Target, a molecular chaperone from Vibrionaceae: MKKTLCAISLTLAATAIPAQAIGIDQMIKFAQDGEAVFTITNNDGYRQYVNVLVADVDVKNGELTYTPYTRENIEKWSLQVQPPRAVIDNKMRKSFKATYTSPTLNEDYDKVYQLTFAPTPYFPEGEQPGQAVQVAIGFAPLLIVPAKKDQPLDFDMSYKSGKVNIVNNGGSYINVLMDTCPVTAVGEERDSCYKVVYVLKDRKLSVDLTEQMKAADKLRIEVRTHNGDFKQDFDLSNNEAVSEK

Starting minibinder, 68 residues: SKRKRFKVKATGQTGAILFVKIFVPEDINLSDKELKKIAREKLKKNREYLKKLMGEDMSDAKLEVIKK

The predicted pose of the binder on its target:
Amino acid sequence: MKKTLCAISLTLAATAIPAQAIGIDQMIKFAQDGEAVFTITNNDGYRQYVNVLVADVDVKNGELTYTPYTRENIEKWSLQVQPPRAVIDNKMRKSFKATYTSPTLNEDYDKVYQLTFAPTPYFPEGEQPGQAVQVAIGFAPLLIVPAKKDQPLDFDMSYKSGKVNIVNNGGSYINVLMDTCPVTAVGEERDSCYKVVYVLKDRKLSVDLTEQMKAADKLRIEVRTHNGDFKQDFDLSNNEAVSEK
Amino acid sequence: SKRKRFKVKATGQTGAILFVKIFVPEDINLSDKELKKIAREKLKKNREYLKKLMGEDMSDAKLEVIKK
Repeated sequence: MKKTLCAISLTLAATAIPAQAIGIDQMIKFAQDGEAVFTITNNDGYRQYVNVLVADVDVKNGELTYTPYTRENIEKWSLQVQPPRAVIDNKMRKSFKATYTSPTLNEDYDKVYQLTFAPTPYFPEGEQPGQAVQVAIGFAPLLIVPAKKDQPLDFDMSYKSGKVNIVNNGGSYINVLMDTCPVTAVGEERDSCYKVVYVLKDRKLSVDLTEQMKAADKLRIEVRTHNGDFKQDFDLSNNEAVSEK
Repeated sequence: SKRKRFKVKATGQTGAILFVKIFVPEDINLSDKELKKIAREKLKKNREYLKKLMGEDMSDAKLEVIKK
């Protein structure tokens, strides 16, 4: 019955609404052979000038900290972006390639960067925006350049008051999947019952659950390192905590 | 033409960051509260796209007006 309805709903997939702003393809990427590509699409209705800013990302006291690339620290740069800026016409897209410039990948620790795609509306002379307020969305995705080798799991996780709190004390970032979906949920049905988060080394993260996830009697949790060399699956119910050392 | 520029940082519950740039005619003054309201409306208009992109509902993101 529901599968017959899914077959009939082919027209719903065709009605996907494009973004009403500058769009990006992913908010977190993992370098492959030291490279990653970010694609920016302009659907704002006017030409956009996009500047790309880079920062190193570290974790201090469980929170992300950023060290922007400046002329004063150019000798410490380890990521290059091409192009560093572009003009993107309405309905067009542009790819920006990030390259890790160190000669070898780190053996046992990740490098993390933030790339900020900063749009500015561009109106040639005679195309004044009028008296209206102009509003544009910029994106600041993370890029992880993974270490060659995963490190063992070491985390604390607790579920309380509609939140899952995660502390990653391990040497590698971890992928945490939280699933409450029924086996019959497909496609966009899973958006309300499933979450994936990435937790950097030393990060403390509090994840708000959806209403559907809070209504479930347990979360099915999967924790994995980048290459999958270390992983753990378990159930987590409200007011429970799990540690892995 | 000359316009005032503002930036509102939106932080998702997983730490992912978006920002909303707001360009205002020079003769219009906006408070931080009004800037946050404008940013919230833009995030709401893009709610389904951002929810799919971010894996979470960004219409409820924490907003902070960034001073330069």

The site centres on the target's Gln134 to Ala140 stretch, which pairs with the binder's second strand through backbone hydrogen bonds from binder Ile17, Phe19, Lys21 and Phe23. Alongside, the binder's helix covers a largely hydrophobic surface formed by target Ile24, Met27, Val135, Ile137 and Phe139. Nothing here is measured: the structures and all changes in binding come from a model. Each mutant is compared with the reference, the best design so far, which at first is the starting sequence.

Binder Ser1 to Phe is predicted to leave binding about the same. At the N-terminus, the serine hydrogen-bonds to target Gln128, and the phenyl ring rests against that residue instead. A chain end is often mobile, which may be why the kind of contact matters little. The reference keeps Ser1.

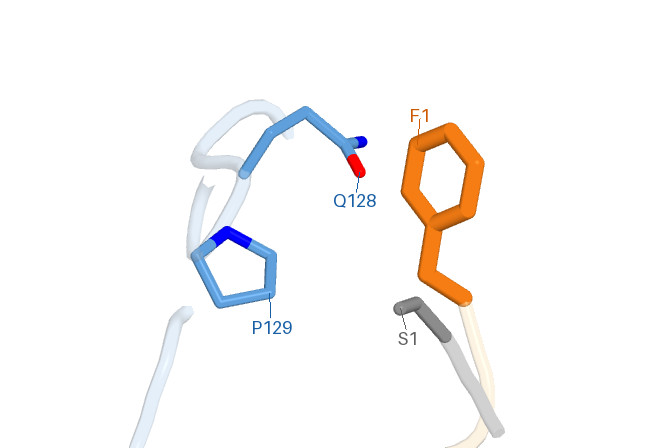
Binder Ser1 to Phe, with the old side chain in gray, the new one in orange, and target Gln128 and Pro129 in blue. Throughout, dashed lines are the polar contacts of just the one model drawn; the discussion ignores those that don't recur across predictions.

Changing binder Leu53 to Phe, in the helix, has no clear effect on predicted binding. Leucine lies against target Ile24, Gln26, Met27 and Phe139, whereas the ring shifts to Gly23, Ile24 and Asp25. Binder Met54 now reaches target Phe139, but the salt bridge from binder Lys52 to target Glu188 is lost. The gains and losses plausibly cancel, and Leu53 stays.

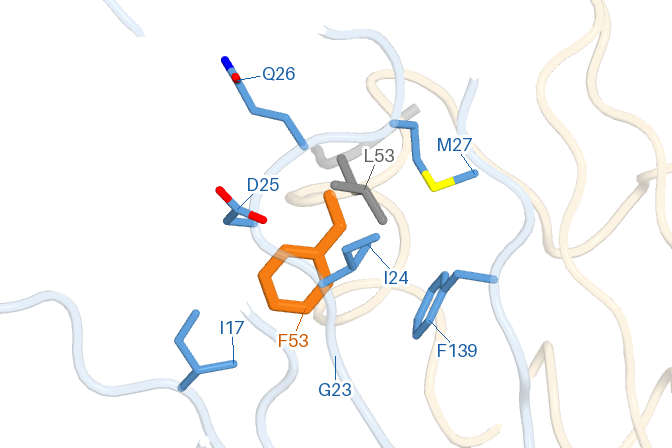
Binder Leu53 to Phe, shown with target Gly23 through Met27 and Phe139.

With binder Phe19 to Gln, in the second strand, modelled binding holds level. The ring's contacts with target Thr116, Ala118, Pro119 and Gly138 disappear, while the backbone hydrogen bond to Gly138 survives. That pairing may matter more than the side chain, or new hydrogen bonds elsewhere, such as binder Arg3 to target Gln134, may compensate. The substitution is not kept.

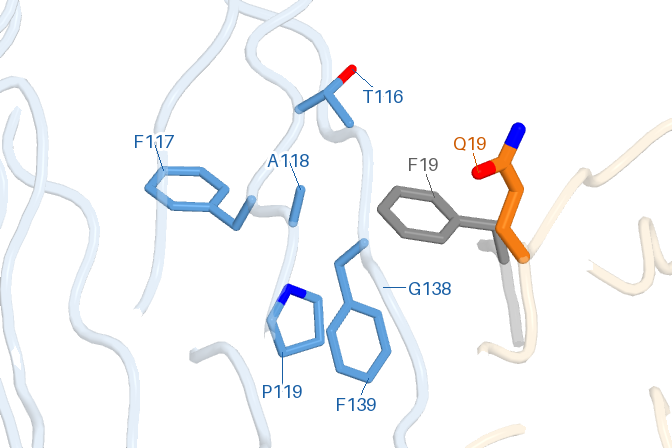
Binder Phe19 to Gln beside target Thr116, Ala118, Pro119 and Gly138.

Binder Lys45 to Asp is predicted neither to boost nor to diminish binding. This helix lysine only grazes target Gln20, and the shorter aspartate finds no lasting partner. Reversing the charge seems to matter little so near the rim of the interface, and the reference is unchanged.

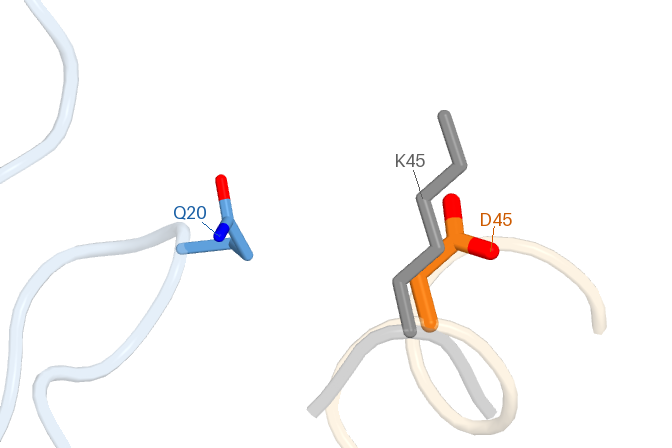
Binder Lys45 to Asp, with target Gln20.

Next, binder Arg3 to Phe leaves computed binding much as it was. From the first strand, arginine leans on target Pro129 and hydrogen-bonds to the backbone of Gly130 and Ala132. The phenyl ring cannot donate such bonds and only skims the target. Binder Pro25 meanwhile settles against target Ala132 and Val133, perhaps offsetting the loss. Arg3 is retained.

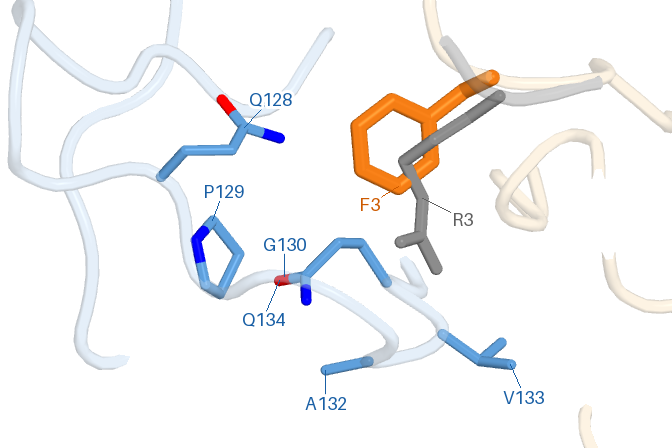
Binder Arg3 to Phe near target Pro129, Gly130, Ala132 and Gln134.

In the binder's helix, Asn46 to Val makes little difference to predicted binding. Asparagine hydrogen-bonds to the backbone of target Gln20 and contacts both Gln20 and Ile137. Valine has no polar group to offer and sits only loosely by target Ala21 and Ile137. The hydrogen bond appears dispensable, though binder Pro25 again picks up contacts that could mask a cost. Asn46 remains.

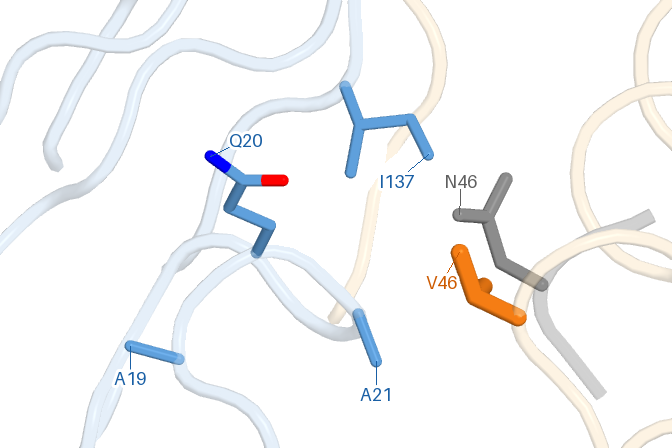
Binder Asn46 to Val, with target Ala19, Gln20, Ala21 and Ile137.

At the same binder position, Asn46 to His is expected to bind about as well as the reference. The imidazole lies against target Gln20 and Ala21, but neither it nor binder Lys42 keeps a hydrogen bond to the Gln20 backbone. Amide, branched and aromatic side chains all fare alike, suggesting a permissive position. Histidine is not carried forward.

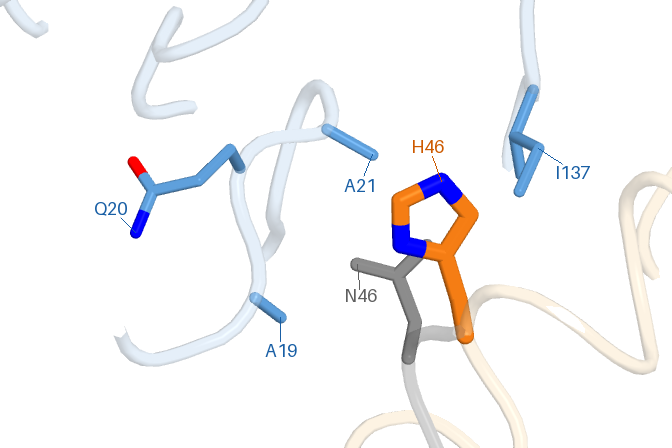
Binder Asn46 to His among target Ala19, Gln20, Ala21 and Ile137.

Binder Gln13 to Phe, in a loop, brings no real change in modelled binding. Glutamine touches target Asp208 and hydrogen-bonds to its backbone, and phenylalanine keeps the contact without the bond. An acidic residue probably offers a ring little hydrophobic surface to bury. The reference keeps Gln13.

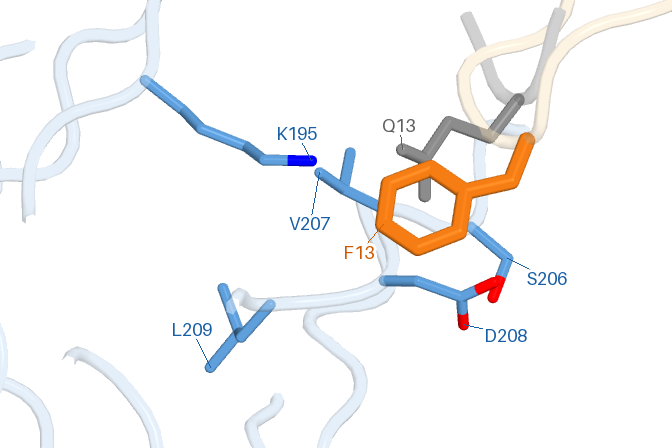
Binder Gln13 to Phe, with target Lys195 and Ser206 through Leu209.

For binder Lys21 to Thr, in the second strand, predicted binding stays about even. Lysine runs along target Pro119 and hydrogen-bonds to its backbone and to Thr120. The short threonine keeps only the backbone pairing with target Ala136, while binder Val24 gains a contact with target Val133. The lysine's polar bonds may be worth little overall, since water competes for the same groups. Threonine is not adopted.

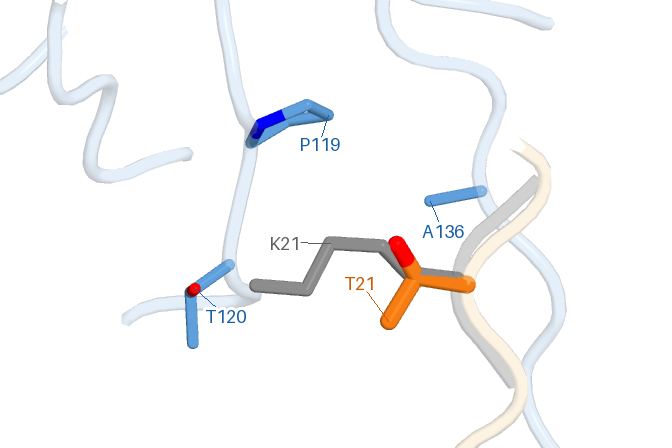
Binder Lys21 to Thr beside target Pro119, Thr120 and Ala136.

Binder Arg5 to Lys has no appreciable effect on computed binding. The arginine, in the first strand, just brushes target Thr120. Lysine preserves the charge but makes no persistent contact, so there seems to be little at stake here. The reference stands.

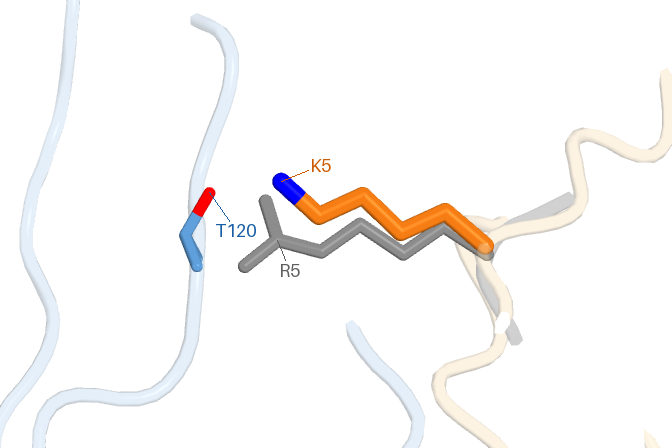
Binder Arg5 to Lys, shown with target Thr120.

Back in the binder's loop, Gln13 to His is predicted to leave binding essentially unaltered. Histidine gives up the hydrogen bond to the backbone of target Asp208 and hardly meets that residue. Farther off, binder Phe19 loses target Ala118, and binder Lys21 loses its bond to target Thr120. The contacts do not explain why these losses carry no clear cost. Gln13 stays.

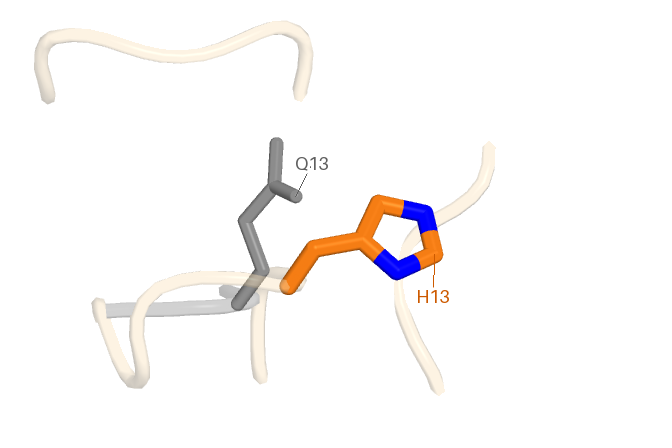
Binder Gln13 to His, with the old binder laid onto the new pose and no target residue near enough to draw.

The binder mutant Arg5 to Gln roughly matches the reference in predicted binding. Both the positive charge and the faint contact with target Thr120 are gone. Together with the lysine result, this suggests that the interface draws little from position 5. Arginine remains in place.

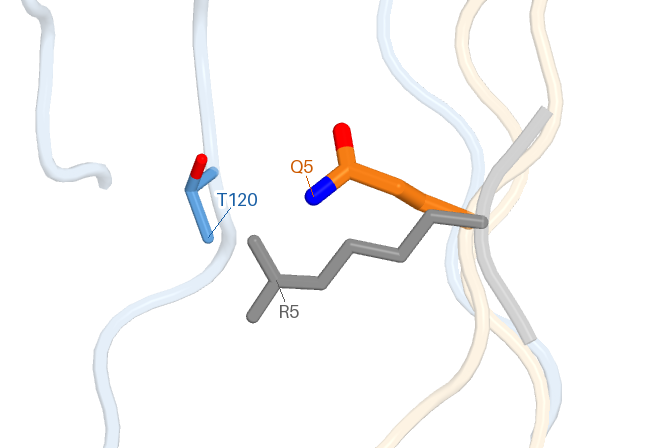
Binder Arg5 to Gln near target Thr120.

Binder Ile22 to Gln, in the second strand, does not noticeably shift modelled binding. Isoleucine lies at the fringe of target Val133, Gln134 and Val135, and the longer glutamine makes firmer contact with Val135. Binder Val24 and Pro25 close in on target Val133, while binder Phe19 loses target Ala118. Added contacts evidently need not amount to a gain, and Ile22 is kept.

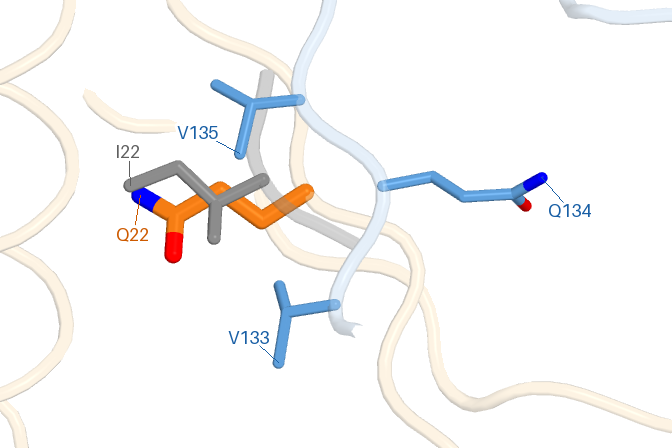
Binder Ile22 to Gln alongside target Val133, Gln134 and Val135.

Binder Lys21 to Tyr is predicted to boost binding. The lysine's hydrogen bonds to target Pro119 and Thr120 give way to a ring lying across Ala118, Pro119 and Gly138, with the backbone pairing to Ala136 intact. Binder Phe19, on the same face of the strand, leaves target Ala118 and Gly138 and meets Ala140. Binder Val24 also gains target Val133, and binder Lys42 bonds to the backbone of target Val135.

Alanine, proline and glycine tend to make a low, nonpolar surface that a flat ring can cover well. Threonine shed the same hydrogen bonds without benefit, so the gain probably comes from the tyrosine's coverage more than from removing lysine. This mutant becomes the reference.

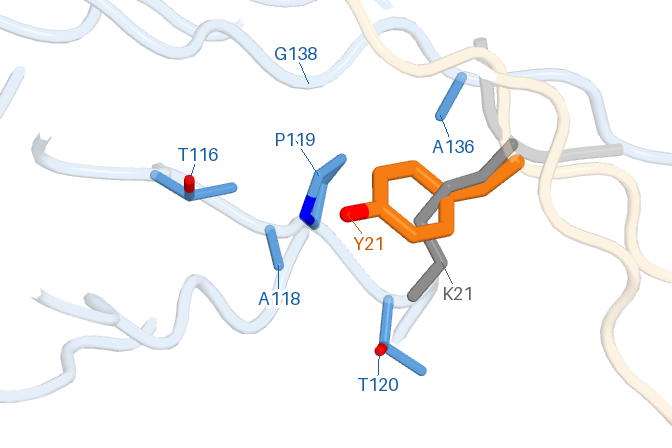
Binder Lys21 to Tyr, with target Ala118, Pro119, Thr120, Ala136 and Gly138.

On the Tyr21 reference, binder Lys45 to Glu leaves predicted binding about where it is. A glancing contact with target Gln20 is exchanged for an equally faint one with Ala19. As with aspartate, this helix position seems too peripheral for its charge to count. Lys45 is retained.

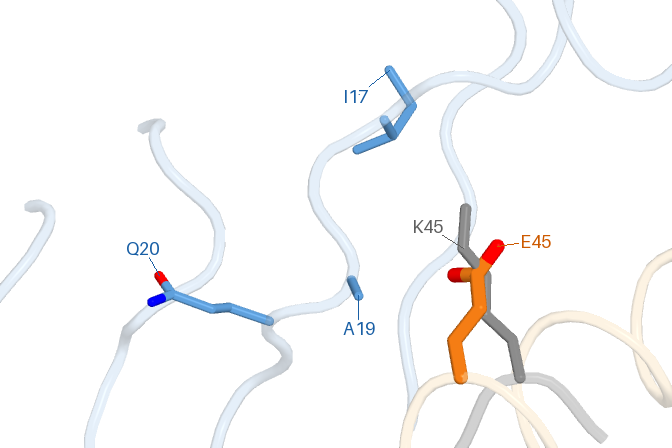
Binder Lys45 to Glu near target Ile17, Ala19 and Gln20.

Changing binder Ala16 to Leu gives a predicted boost in binding. Early in the second strand, alanine makes no stable contact, whereas leucine reaches target Ile28 and Leu142. Burying these aliphatic side chains against one another is the likely source of the gain. The helix contacts adjust as well: binder Tyr49 takes over from Leu50 against target Phe139, and binder Asn46 meets target Ile137. Leu16 joins Tyr21 in the reference.

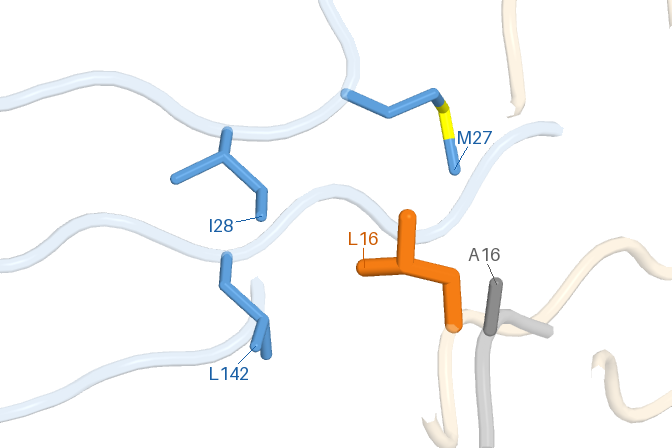
Binder Ala16 to Leu beside target Met27, Ile28 and Leu142.

The best design overall carries Lys21 to Tyr and Ala16 to Leu, which together are predicted to boost binding greatly over the start.

Final sequence: SKRKRFKVKATGQTGLILFVYIFVPEDINLSDKELKKIAREKLKKNREYLKKLMGEDMSDAKLEVIKK

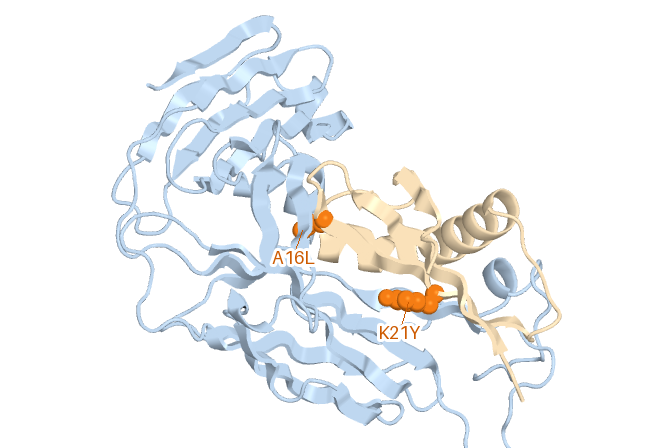
The whole final complex, with the target in pale blue, the binder in pale orange, and binder side chains Leu16 and Tyr21 as orange spheres.

Against this target, the predictions favor a binder strand that pairs with the backbone of target Gln134, Ala136, Gly138 and Ala140 and whose side chains cover the nonpolar surface nearby. Binder position 21 does best with an aromatic ring, here tyrosine, over target Ala118, Pro119 and Gly138. Binder position 16 favors an aliphatic side chain long enough to reach target Ile28 and Leu142.

Other hydrophobic residues fill out the modelled interface. Binder Ile17 meets target Tyr66 and Ala140, binder Phe23 lies on target Thr120 and Pro121, and binder Leu18, Tyr49, Leu53 and Met54 gather around target Met27 and Phe139. Of these only Leu53 is varied, with phenylalanine faring about equally, so their importance is inferred from structure. Binder Phe19 tolerates glutamine, at least alongside Lys21.

No substitution is predicted to clearly diminish binding, so the things to avoid are missed gains: an alanine that falls short at binder position 16, or a lysine or threonine at 21. The predictions also show no reward for phenylalanine at binder positions 1, 3 or 13, for an acidic residue at 45, or for the alternatives tried at 5, 22 and 46. They favor added bulk where it lands on nonpolar target surface beside the paired strand.